User: Which surface of the target does this antibody Fv cover? The target is ribosome hibernation promoting factor from an unclassified Candidatus Aminicenantes, possibly just one domain of it.

Target: MEVKFTSRGADLPAKAKDYCQRRIKTLEKKLKSLMEINVVYNSEKYRHRVELKVRWKGGLVTVEAENEDLLTSFGEAFDQLEKRLRKEKEKQREKKRRASKGKERPVSETQEFPPAPKRVIPSHDFSLKPMDLEEAIFQMESKRRDVFLFFNQTNGRWNVVYRRRDGHFGLINPE

Starting Fv: VH: EVQLVESGGGLVQPGKSLKLSCEASGFDFEDYSMHWVRQAPGRGLESVAYIGQDPSDTKYADAVKGRFTVSRDNAKNLLFLQMNILKSEDTAMYYCARAGDGLDYWGQGTMVTVSS VL: DIQMTQSPSSLPASLGDRVTINCQASQDIKKFLNWYQQKPGKAPKLLIYYASKLADGVPSRFSGSGSGRDSSFTISSLESEDIGSYYCQQDFTSPVTFGPGTKLEIK

Advisor: It covers a helix rich in lysine and arginine, the loop leading into it, and a neighbouring patch of aspartate and leucine where another helix begins. The structures and all effects on binding are computed rather than measured. Binder residues carry a VH or VL label, and numbering is sequential along each chain.

User: What does VH D28W do?

Advisor: It ranks far worse than the starting design, which remains the current lead. VH D28, in CDR-H1, forms a salt bridge with target K29. The mutant cannot be placed reliably on the target, so its contacts are unknown, but tryptophan removes the complementary charge and adds considerable bulk.

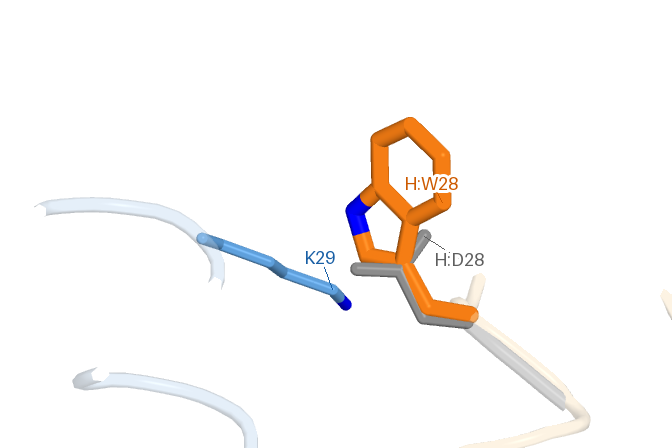
VH D28W near target K29, overlaid on the earlier pose, with the old side chain gray, the new one orange and target residues blue. In every panel, a dashed line is a polar contact in that particular model; the text follows the consensus of the predictions, so the two can differ.

User: And VH Q53L?

Advisor: The ranking is about the same, so glutamine stays. In CDR-H2, it rests against target Q21 and hydrogen-bonds to that residue's backbone. Leucine loses the bond but lies against target Q21 and K25, while VH E30 gains a salt bridge to target K29. These changes may offset each other.

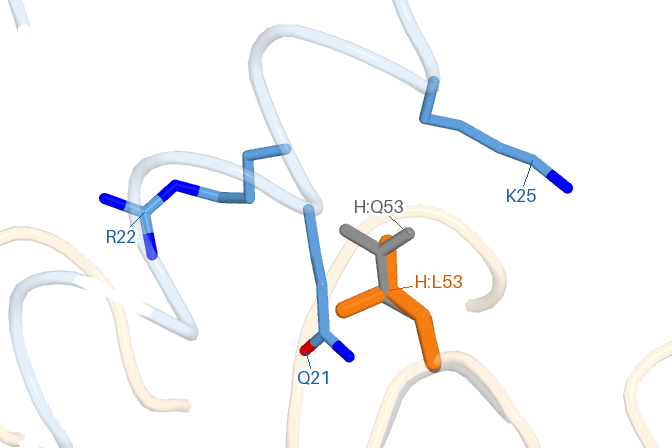
VH Q53L beside target Q21, R22 and K25, with the old binder overlaid on the new pose.

User: How about VH S33R/G100I with VL F32Q?

Advisor: This mutant underperforms badly in silico and is dropped. In the current lead, VH S33 hydrogen-bonds to target D18, the VH G100 backbone bonds to target K15 and R22, and VL F32 nestles against target P13, K15 and L70. No dependable binding geometry emerges afterwards. Crowding at the small residues or loss of nonpolar contact could be responsible.

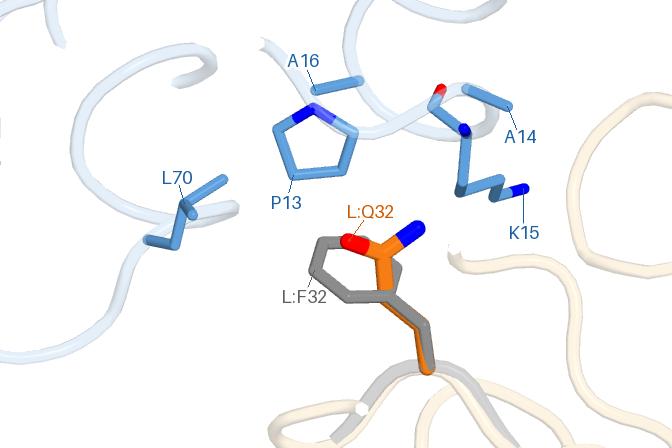
VL F32Q overlaid on the earlier pose, near target P13, K15 and L70.

User: What happens with VH D31K?

Advisor: It is predicted to strengthen binding and becomes the current lead. The CDR-H1 aspartate lies against target K25 and pairs with K29. Lysine instead runs along target R22 and K25 and hydrogen-bonds to T26. VH E30 leaves target K25 to bridge to K29, and VH Y50 loses its bond to target D18.

A positive residue can thus suit a basic helix, probably because its long chain offers contact surface while acidic neighbours still pair with target K29.

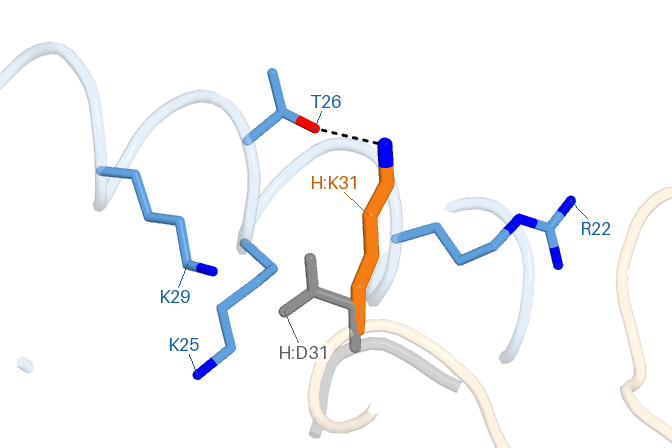
VH D31K with target R22, K25, T26 and K29.

User: What about VL K30L/F32L/Y50N?

Advisor: It outperforms the current lead in silico, and all three replacements carry forward. The CDR-L1 leucines keep their predecessors' partners: target L70 for VL L30, and target P13, K15, L70 and L71 for VL L32. In CDR-L2, VL Y50 touches and hydrogen-bonds to target D69 and L71, whereas asparagine only grazes K15 and L71. VL K31 also loses its salt bridge to target D69.

Leucine may suit this largely nonpolar patch, but the contacts do not explain the gain or single out a replacement.

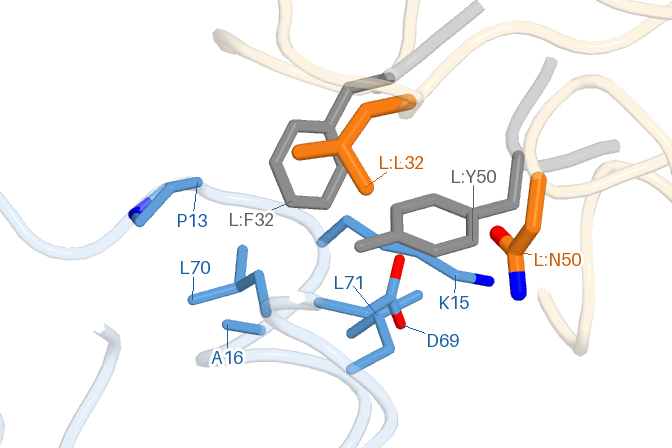
VL F32L/Y50N with target P13, K15, D69, L70 and L71.

User: And VH A99W?

Advisor: This ranks better and takes over as the current lead. Alanine, in CDR-H3, contributes a backbone hydrogen bond to target R22. Tryptophan keeps it and settles against target A14, K15 and D18, plausibly filling space that alanine leaves empty. Elsewhere, VL L30 reaches target H48 and VL N50 bonds to target D69, while VH G100 loses its bond to target R22.

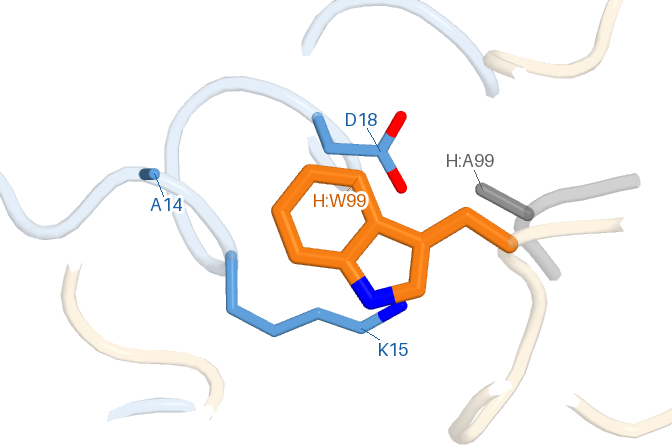
VH A99W with target A14, K15 and D18.

User: How does VH Q53R/D101E with VL F92V fare?

Advisor: It is predicted to weaken binding greatly, so the current lead stands. VH R53 still touches target Q21, but lacks glutamine's bond to that backbone and its contact with target K25. VH position 101 only brushes target K15 with either acid. VL V92 keeps the backbone bond to target A14 but loses the ring's contact with P13. The VL contacts with target H48 and D69 also disappear. Any of these losses could contribute.

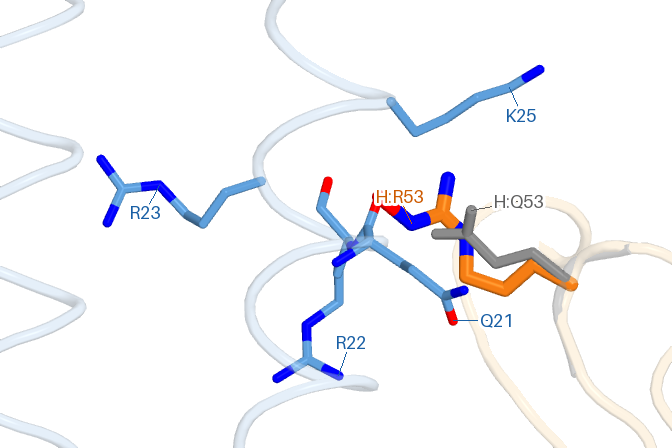
VH Q53R near target Q21, R22 and K25, with the old binder overlaid on the new pose.

User: What of VH Y32G/G100A with VL F92N?

Advisor: That mutant ranks far worse and is set aside. VH Y32 leans on target R22, whereas glycine makes no lasting contact. VH A100 retains the backbone bond to target K15, and VL N92 retains the one to target A14 but leaves P13. Although VH Q53 now touches target R22, VH K31 and W99 lose hold of it, and VL N50 releases target D69. Removing the rings beside target R22 and P13 is a plausible cause, though neither change is isolated.

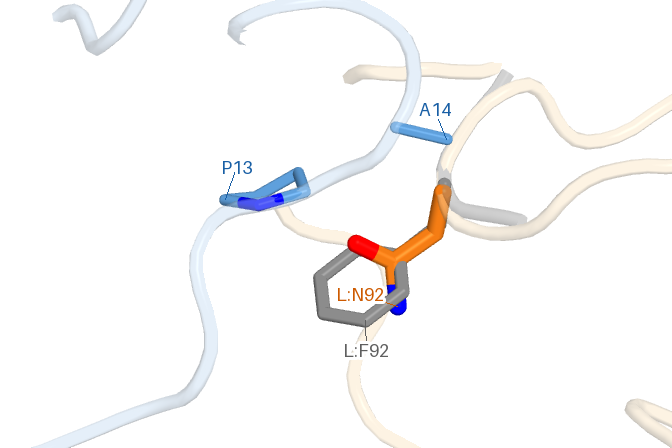
VL F92N with target P13 and A14.

User: What does the reversion VL N50Y do?

Advisor: Predicted binding is essentially unchanged, and asparagine stays. Both residues hydrogen-bond to target D69. Tyrosine also lies against target D69 and L71 and bonds to the L71 backbone, and the VL K31 salt bridge returns. However, VL L30 loses target H48 and VL L32 loses target L71. The tie suggests that the earlier VL gain owes more to one or both leucines than to asparagine.

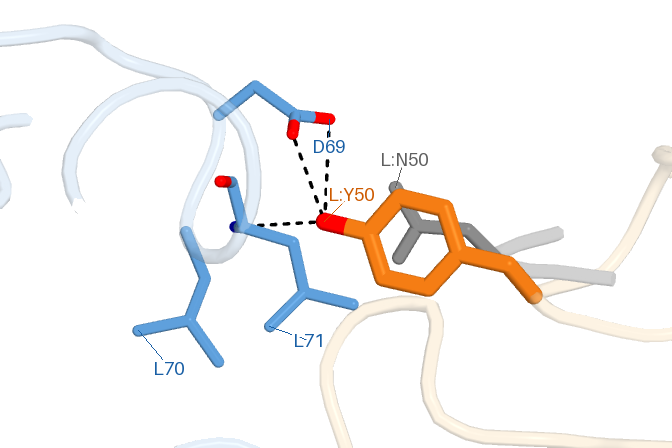
VL N50Y with target D69, L70 and L71.

User: And VH G100K/D101F/G102T?

Advisor: In silico it underperforms by a wide margin and is not kept. The VH G100 backbone bonds to target K15, which VH D101 and G102 merely skim. The mutant's position on the target is uncertain. Replacing both glycines may distort CDR-H3, and the added positive charge may sit poorly near target K15 and R22.

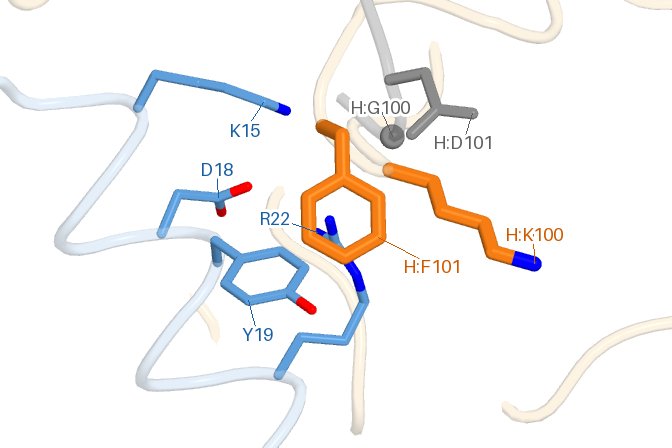
VH G100K/D101F overlaid on the earlier pose, near target K15, D18, Y19 and R22.

User: How about VH E30N?

Advisor: It ranks roughly level with the current lead, which keeps glutamate. The salt bridge to target K29 gives way to faint contact with K25 and K29. That bridge appears dispensable, perhaps because VH D28 pairs with the same lysine.

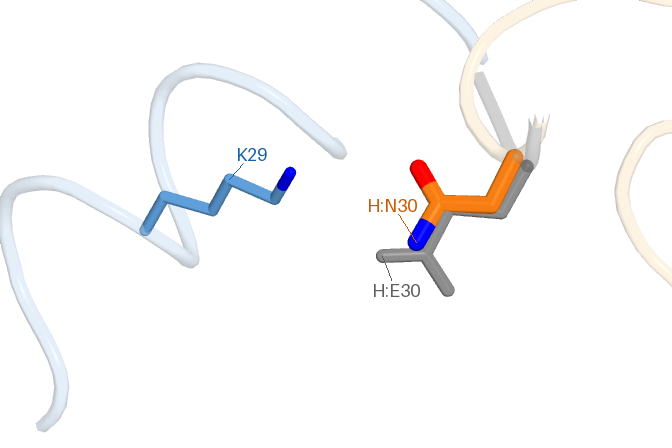
VH E30N with target K29.

User: What happens with VL D91L/T93Y/S94K?

Advisor: A large weakening of binding is predicted, and none of these carries forward. In CDR-L3, VL D91 sits against target K15, with a hydrogen bond between their backbones, while VL T93 and S94 hardly reach target A14. The mutant yields no trustworthy arrangement to inspect. Extra bulk or a more positive loop beside target K15 might be the trouble.

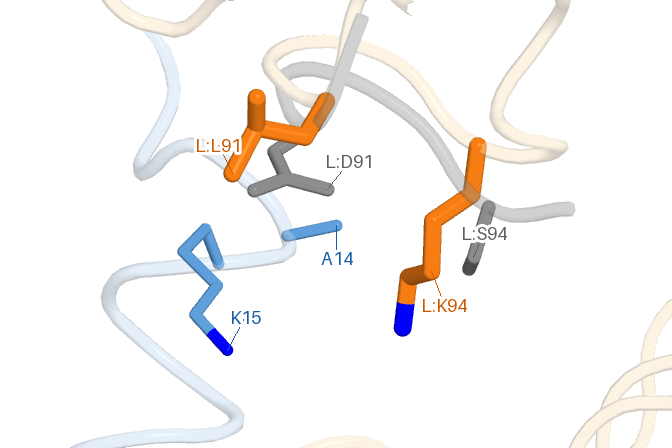
VL D91L/S94K overlaid on the earlier pose, near target A14 and K15.

User: And VL F92Y?

Advisor: It performs comparably in silico, so phenylalanine remains. Either ring rests on target P13, and the backbone bond to target A14 persists. Aromatic faces often suit proline, and the hydroxyl seems to add little.

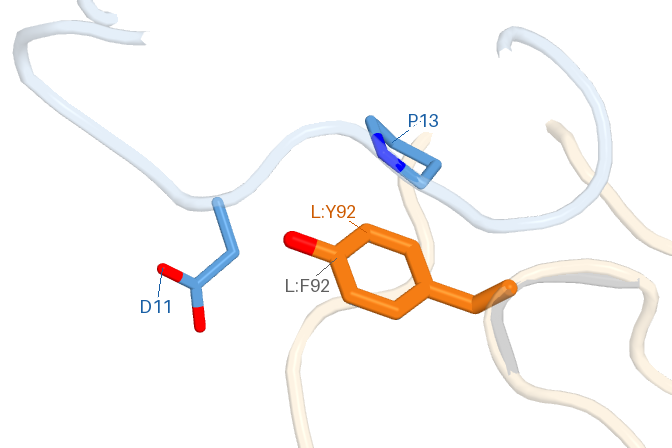
VL F92Y near target D11 and P13, with the old binder overlaid on the new pose.

User: What does VH G102Y do?

Advisor: It ranks worse, and glycine stays. Both residues make only glancing contact with target K15. VH G100 regains its backbone bond to target R22, and VH D101 bonds to target K15 and bridges to R22. Meanwhile, the bonds from VH Q53 to target Q21 and from VL N50 to target D69 vanish. Tyrosine may reshape CDR-H3 at the other loops' expense, though the contacts alone do not settle this.

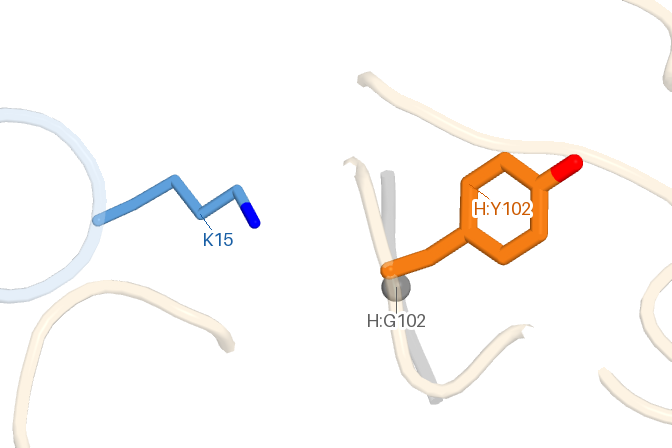
VH G102Y near target K15, with the old binder overlaid on the new pose.

User: Which design ranks best overall?

Advisor: The one carrying VH D31K/A99W and VL K30L/F32L/Y50N. It ranks far better than the start, and its interface is predicted with confidence.

Final Fv: VH: EVQLVESGGGLVQPGKSLKLSCEASGFDFEKYSMHWVRQAPGRGLESVAYIGQDPSDTKYADAVKGRFTVSRDNAKNLLFLQMNILKSEDTAMYYCARWGDGLDYWGQGTMVTVSS VL: DIQMTQSPSSLPASLGDRVTINCQASQDILKLLNWYQQKPGKAPKLLIYNASKLADGVPSRFSGSGSGRDSSFTISSLESEDIGSYYCQQDFTSPVTFGPGTKLEIK

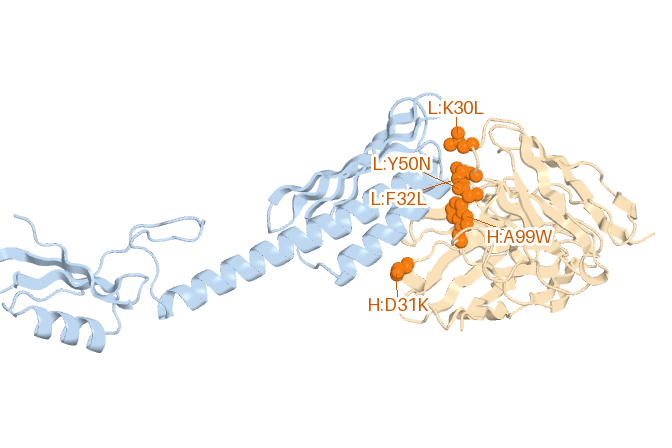
The whole final complex, with the target pale blue, the binder pale orange and side chains that differ from the start as orange spheres.

User: So what does this target want from a binder?

Advisor: Along the basic helix, the predictions favor an acid at VH 28 facing target K29, lysine at VH 31 reaching target R22, K25 and T26, and tryptophan at VH 99 over target A14, K15 and D18. The best design also keeps VH Y32 against target R22 and the small, polar VH S33 at target D18.

Around target P13, L70 and L71, they favor nonpolar surface: leucines at VL 30 and 32, supported only as part of a group, and an aromatic ring at VL 92. Backbone bonds from VH G100 and VL D91 and F92 hold target A14 and K15. There is latitude for VH E30N, VH Q53L, VL N50Y or VL F92Y.

The predictions argue against bulky aromatics at VH 28 or 102. With less certainty about individual replacements, they also disfavor combinations that enlarge the CDR-H3 glycines, strip the rings from VH 32 and VL 92, or add bulk and positive charge near target K15.